The target was an ASCH domain-containing protein from the Bacteroidota/Chlorobiota group.

Target sequence: METLDFETNWNGGKLNMDCFTTFRLHNPKKYAVGNSLIISLKGTPIKEAIIMQIKKVKLSEVNEFMAHIDTGYNREEFAKIVKKMYKNIENIENQDFDFMLLKTTRKIPTLFEKD

Starting nanobody, numbered sequentially along the chain: QVQLQESGGGLVQPGGSLRLSCAASGLLSDKYLWSWYRQAPGKERELVATTNSQSDVKQYADSVKGRFTISRDNAKNTVSLQMNSLKPEDTAVYYCNLYDFVRTGTLEYWGQGTQVTVSS

Structure prediction before any mutation:
Amino acid sequence: METLDFETNWNGGKLNMDCFTTFRLHNPKKYAVGNSLIISLKGTPIKEAIIMQIKKVKLSEVNEFMAHIDTGYNREEFAKIVKKMYKNIENIENQDFDFMLLKTTRKIPTLFEKD
Amino acid sequence: QVQLQESGGGLVQPGGSLRLSCAASGLLSDKYLWSWYRQAPGKERELVATTNSQSDVKQYADSVKGRFTISRDNAKNTVSLQMNSLKPEDTAVYYCNLYDFVRTGTLEYWGQGTQVTVSS
Repeated sequence: METLDFETNWNGGKLNMDCFTTFRLHNPKKYAVGNSLIISLKGTPIKEAIIMQIKKVKLSEVNEFMAHIDTGYNREEFAKIVKKMYKNIENIENQDFDFMLLKTTRKIPTLFEKD
Repeated sequence: QVQLQESGGGLVQPGGSLRLSCAASGLLSDKYLWSWYRQAPGKERELVATTNSQSDVKQYADSVKGRFTISRDNAKNTVSLQMNSLKPEDTAVYYCNLYDFVRTGTLEYWGQGTQVTVSS
């Protein structure tokens, strides 16, 4: 099972929700509808989730709806976050990204949830 | 099937130390999560510490931070809990837990438990 790593629990704790989104560089081998992933927060597995839907988009196509749902930030701040995450990639505005909807399939007890 | 066996429990005076160990027998994937739980009489089972197979990230309950250290030995398929500065409140049955993240899903395993008693 592949791992999807998060450094931050965005949007006031989106990873605590049954359904949540993520925005990643296009990777059709790792990201496909029906694939299960281990969700890790700061290196600790917290749950298993399944990919429900994928929309391939460019950073320039991100609207306020996507930015706020995914991170809790507006489109301008979202773009800054993505550019920092992928600062080694030239011409980031034209790169393909996977905007994904995931659904929790199994929760793993963690100290994050209790604290 | 994976089986877990704890060892190292016992009776110790307040301020003392114990080292718990847990060994896994059977096949594990390359991605798994070790946890230690404890259950005191009349209380719910609580998570004490975690570590995973792939990184040095460790997590601890606030009640044990600075006193307990979780460590793993991937070559021996073991996890340990070094417990220092023990208090009567640490008295419990300690359980080893493992989540194995196999290709087809997540599998969970429990040990039988080992008693730790901290008393004068």

Every structure and binding outcome here came from computation, and none was measured.

## Variant 1: Val102Thr

Val102, in the nanobody's CDR3, only grazed the target's Met1. Changing it to threonine was predicted to be very harmful. The complex could not be modelled confidently, and such a faint original contact does not explain why.

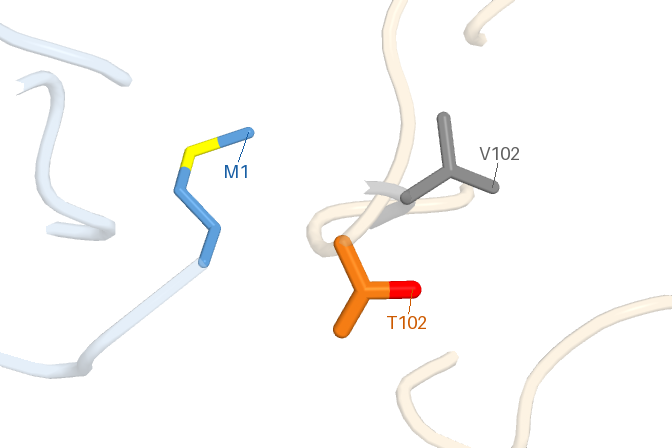
Val102Thr on the earlier pose near Met1, with the old side chain gray, the new one orange and target residues blue. Each close-up shows one of several predicted models, with close polar atoms joined by dashes; the description keeps to bonds found in a majority of the models.

## Variant 2: Gly105Arg

CDR3's Gly105 lay at the fringe of the target's Met1 and Glu48. The arginine variant was expected to be a much weaker binder. No reliable pose emerged, perhaps because the loop needed glycine's small size or backbone freedom.

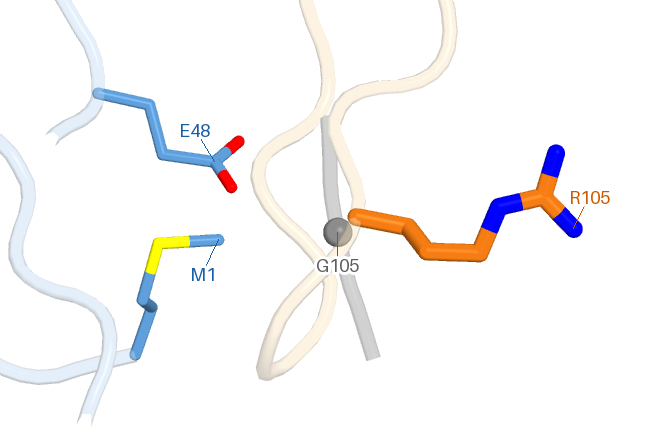
Gly105Arg on the earlier pose, with Met1 and Glu48.

## Variant 3: Ser55Phe and Tyr99Val

Ser55 in CDR2 brushed the target's Gly43, while Tyr99 in CDR3 rested against its Ile108 and Pro109. Together, the mutations were predicted to be very harmful, leaving the binding mode uncertain. Losing the tyrosine ring may have removed useful packing, but the added bulk at 55 could also have been responsible.

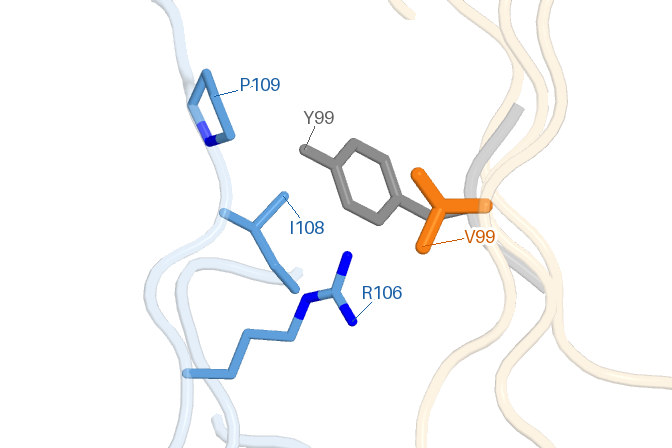
Tyr99Val with the target's Arg106, Ile108 and Pro109.

## Variant 4: Trp34Phe

Trp34 in CDR1 had no consistent contact with the target. With phenylalanine there, the nanobody was expected to be a far weaker binder. Phe34 made no lasting contact either, but the binder's Lys31 came off the target's Ile38, suggesting that tryptophan supported the loop.

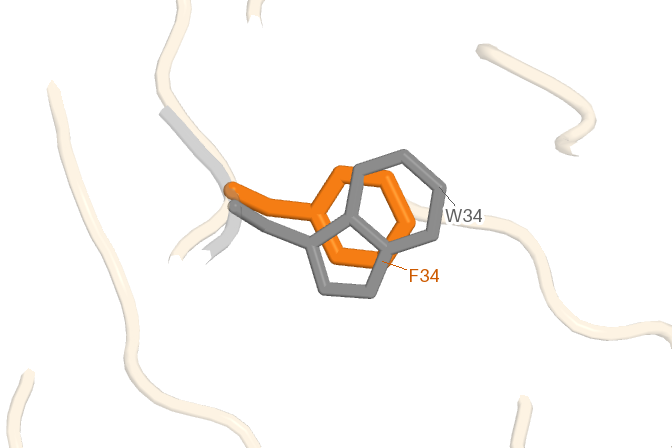
Trp34Phe, with no target residue close enough to draw.

## Variant 5: Phe101Gln

Phe101 in CDR3 sat on the target's Ile38, Pro45 and Ile108. Glutamine was predicted to be very harmful. The variant had no dependable pose, plausibly because a polar amide was a poor partner for this hydrophobic patch.

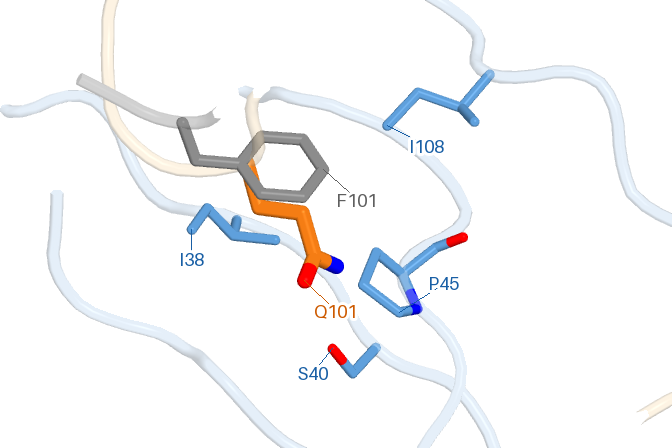
Phe101Gln on the earlier pose, with Ile38, Pro45 and Ile108.

## Variant 6: Ser55Asn

Ser55, with its light touch on the target's Gly43, became asparagine. A much weaker binder was expected. Asn55 found no stable contact, and the binder's Lys31 left Ile38, although its Gln59 gained a hydrogen bond to the Leu111 backbone. These shifts do not clearly account for so large a drop.

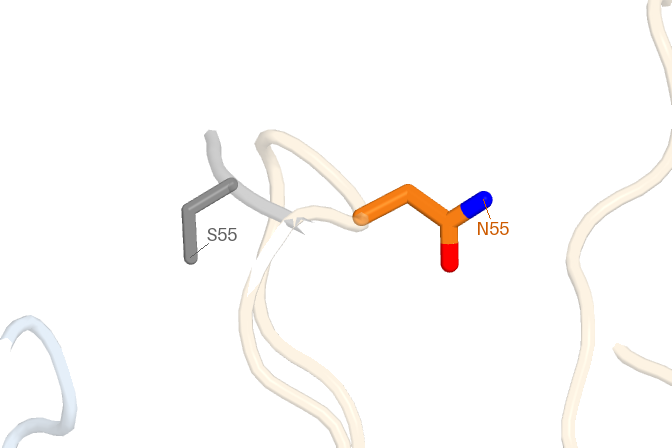
Ser55Asn, with the old binder on the new pose and no target residue in range.

## Variant 7: Lys31Ile

Lys31 in CDR1 hydrogen-bonded to the target's Met1 backbone and leaned on Ile38. Replacing it with isoleucine was predicted to be very harmful, and no convincing complex was obtained. Lysine probably suited this spot by combining a greasy stem with a polar tip, which isoleucine lacks.

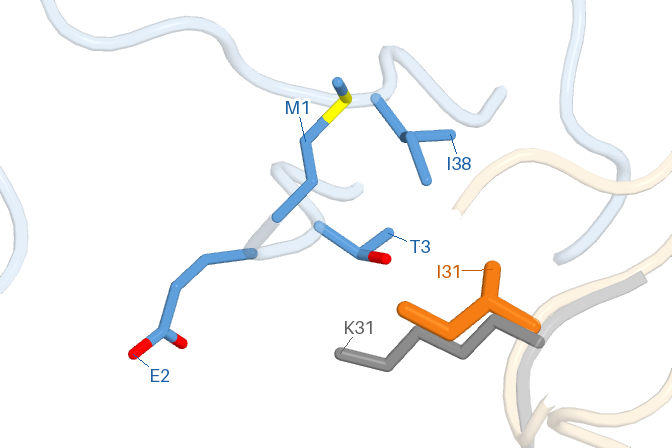
Lys31Ile with Met1, Glu2, Thr3 and Ile38.

## Variant 8: Phe101Tyr and Arg103Phe

In CDR3, Phe101 covered the target's Ile38, Pro45 and Ile108, and Arg103 just reached Met1. The double variant was expected to be a far weaker binder. Its pose was unresolved. A hydroxyl on the hydrophobic patch might have been costly, but that effect could not be separated from losing the arginine.

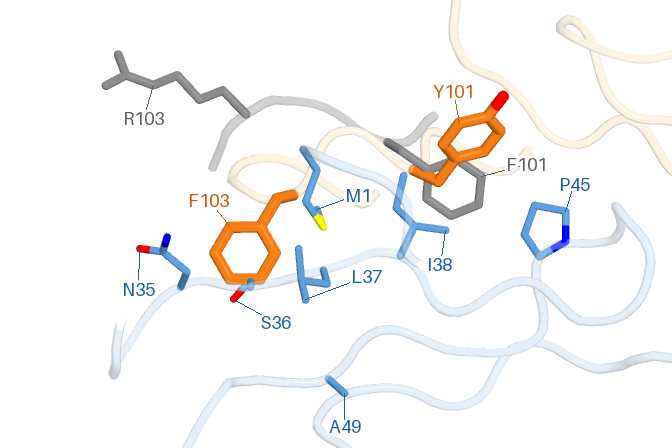
Phe101Tyr and Arg103Phe on the earlier pose, with Met1, Ile38 and Pro45.

## Variant 9: Val102Pro

Val102, at the edge of the target's Met1, became proline. This was predicted to be helpful, and the variant became the baseline. Pro102 itself still only skimmed Met1, but neighbouring Phe101 gained a backbone-to-backbone hydrogen bond with it. The binder's Gln59 also bonded to the Leu111 backbone while losing Phe112. Proline likely held CDR3 in a favorable shape.

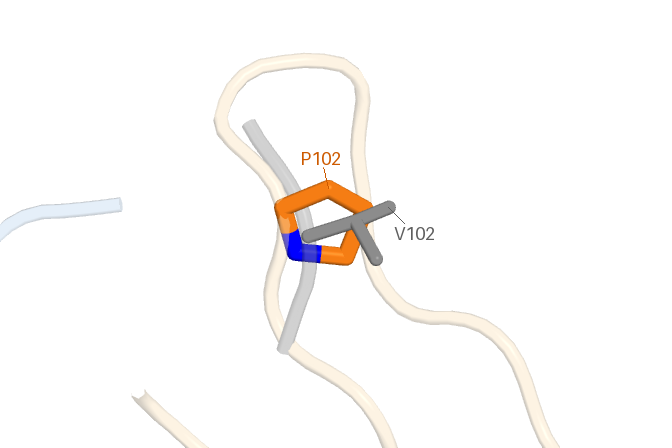
Val102Pro, with no target residue near enough to show.

## Variant 10: Asn52Trp and Ser55Asn

In the new baseline, CDR2's Asn52 and Ser55 each hydrogen-bonded to the target's Gly43 backbone. Asn52 also touched Pro45, and Ser55 lay against Gly43. The variant was expected to be a stronger binder, so both mutations were carried forward.

Trp52 gave up its position's hydrogen bond and spread over Ile38 and Pro45, while Asn55 retained a bond to Gly43. The binder's Phe101 traded Pro45 for packing on Met1. The broad indole probably covered the hydrophobic surface better, though this pair alone could not show which mutation mattered.

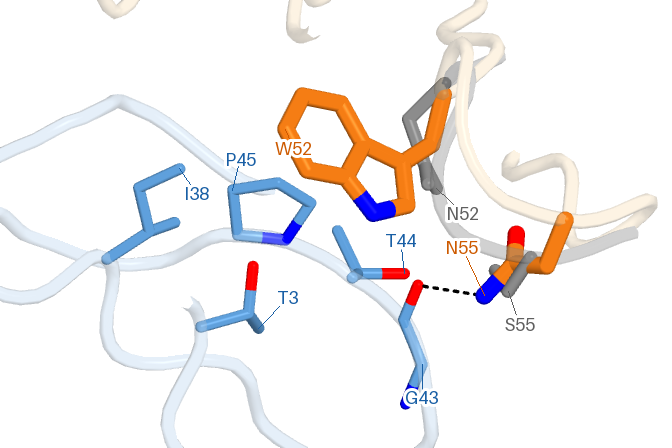
Asn52Trp and Ser55Asn with Ile38, Gly43 and Pro45.

## Variant 11: Pro102Leu and Thr106Glu

Pro102 had only a glancing contact with the target's Met1. Thr106 in CDR3 hydrogen-bonded through its backbone to the target's Glu48 and Arg106, bonded to Glu48 through its side chain, and packed against the arginine. The pair of mutations was predicted to be harmful.

Leu102 remained peripheral, and Glu106 had no persistent contact. The binder's Tyr99 shifted from Pro109 toward Glu48 and Arg106. Repulsion from Glu48 was a plausible cause, as was losing proline's rigidity.

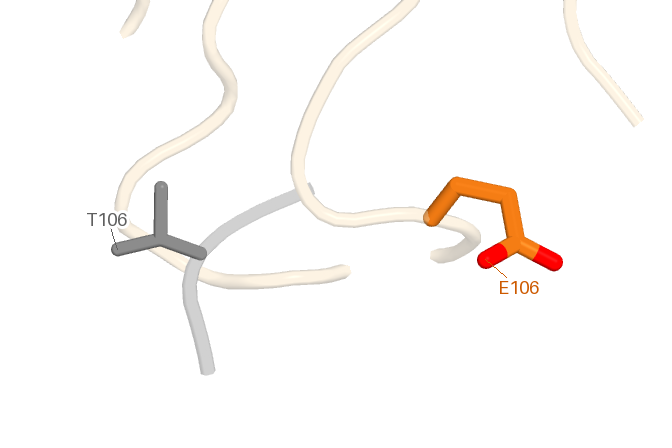
Thr106Glu, with the old binder on the new pose and no target residue in range.

## Variant 12: Gly105Ser and Thr106Asp

Gly105 skirted the target's Met1 and Glu48, while Thr106 held Glu48 and Arg106. This variant was expected to be a weaker binder than the baseline. Neither new residue engaged the target consistently, and the binder's Phe101 lost its backbone bond to Met1. An acid near Glu48 again looked unsuitable, although replacing glycine may also have distorted the loop.

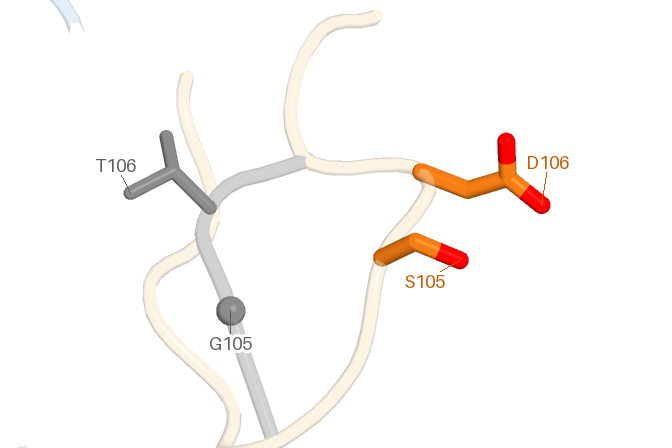
Gly105Ser and Thr106Asp, with the old binder on the new pose and no target residue in range.

## Variant 13: Arg103Asn and Thr106Ser

Arg103 made marginal contact with the target's Met1, and Thr106 was bonded to its Glu48 and Arg106. The combination was predicted to be harmless but no improvement, so the baseline stayed. Asn103 hydrogen-bonded to the Met1 backbone, and Ser106 kept bonds to both of threonine's partners. A small hydroxyl side chain seemed to preserve what the acids had not.

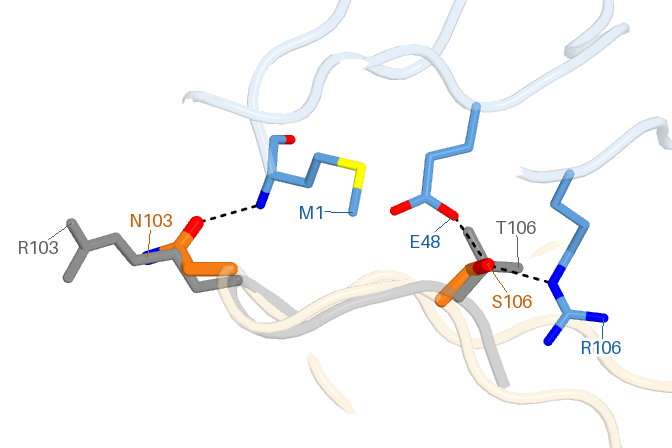
Arg103Asn and Thr106Ser with the target's Met1, Glu48 and Arg106.

## Variant 14: Trp52Asn

Trp52, lying across the target's Ile38 and Pro45, reverted to asparagine while Asn55 remained. The result was expected to be a much weaker binder. Asn52 recovered its Gly43 bond, but Asn55 lost its own, and the binder's Lys31 and Gln59 slipped off Ile38 and Thr44, respectively. This isolated tryptophan's value alongside Asn55, and suggested that its packing also steadied nearby contacts.

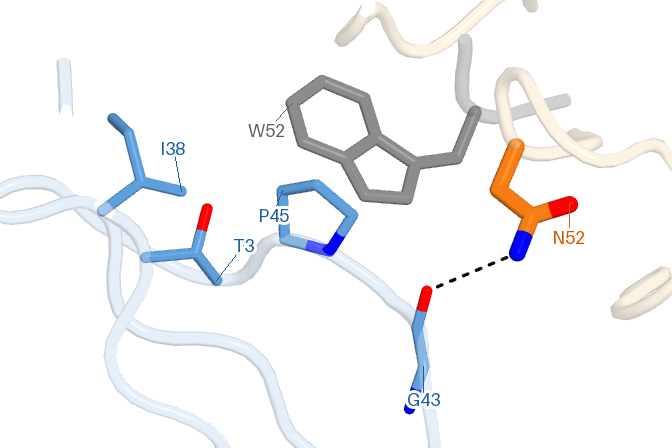
Trp52Asn with Thr3, Ile38, Gly43 and Pro45.

## Variant 15: Phe101Leu

Phe101 now packed against the target's Met1, Ile38 and Ile108 and shared a backbone hydrogen bond with Met1. Leucine was predicted to be harmful. It reached the same residues without that bond, while the binder's Lys31 lost its bond to Met1 and Trp52 lost Ile38. The shorter, branched side chain may have fitted the patch less well.

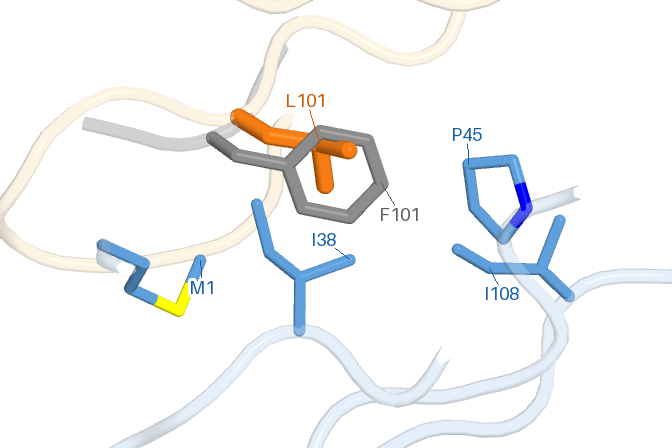
Phe101Leu with Met1, Ile38, Pro45 and Ile108.

## Variant 16: Phe101Met

Phe101, on the same Met1, Ile38 and Ile108 surface, became methionine. The swap was predicted to be harmless, with no gain, and phenylalanine stayed. Met101 packed on both isoleucines but lost the Met1 contacts, so the backbone bond was apparently dispensable. Its flexible chain perhaps adapted better than leucine's.

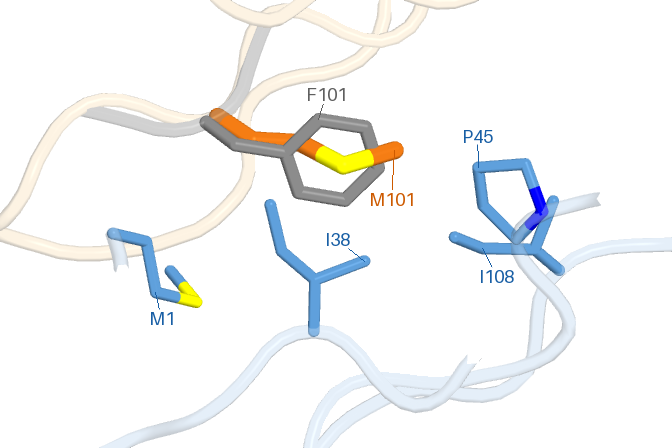
Phe101Met with Met1, Ile38, Pro45 and Ile108.

## What the target wants

The best design was variant 10, carrying Asn52Trp, Ser55Asn and Val102Pro. It had a confidently modelled interface and was expected to be a far stronger binder than the start.

Final sequence: QVQLQESGGGLVQPGGSLRLSCAASGLLSDKYLWSWYRQAPGKERELVATTWSQNDVKQYADSVKGRFTISRDNAKNTVSLQMNSLKPEDTAVYYCNLYDFPRTGTLEYWGQGTQVTVSS

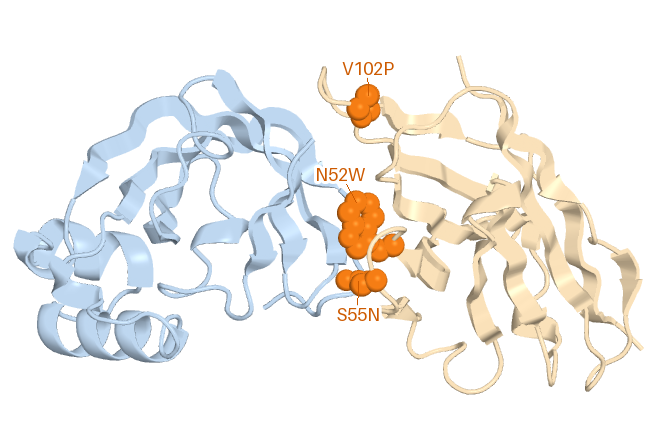
The final complex, with the target pale blue, the binder pale orange and mutated side chains as orange spheres.

The predictions favored hydrophobic coverage of the target's Ile38, Pro45 and Ile108, using tryptophan at binder position 52 and phenylalanine or methionine at 101. Around that patch, they favored Lys31 bonding to the target's Met1 and a small hydroxyl residue at 106 facing Glu48 and Arg106. Pro102, Gly105 and Trp34 seemed to matter through loop shape. Asn55 bonded to Gly43, but fared well only with Trp52.

The binder's Leu47, Gln59 and Tyr99 held the target's Ile108 to Leu111 stretch, and its Glu108 formed a salt bridge with Arg106, though none was tested alone.

The predictions argued against glutamine or leucine at 101, isoleucine at 31, phenylalanine at 34, threonine at 102 and arginine at 105. Acids at 106 also looked unfavorable, although they were tried only alongside other mutations.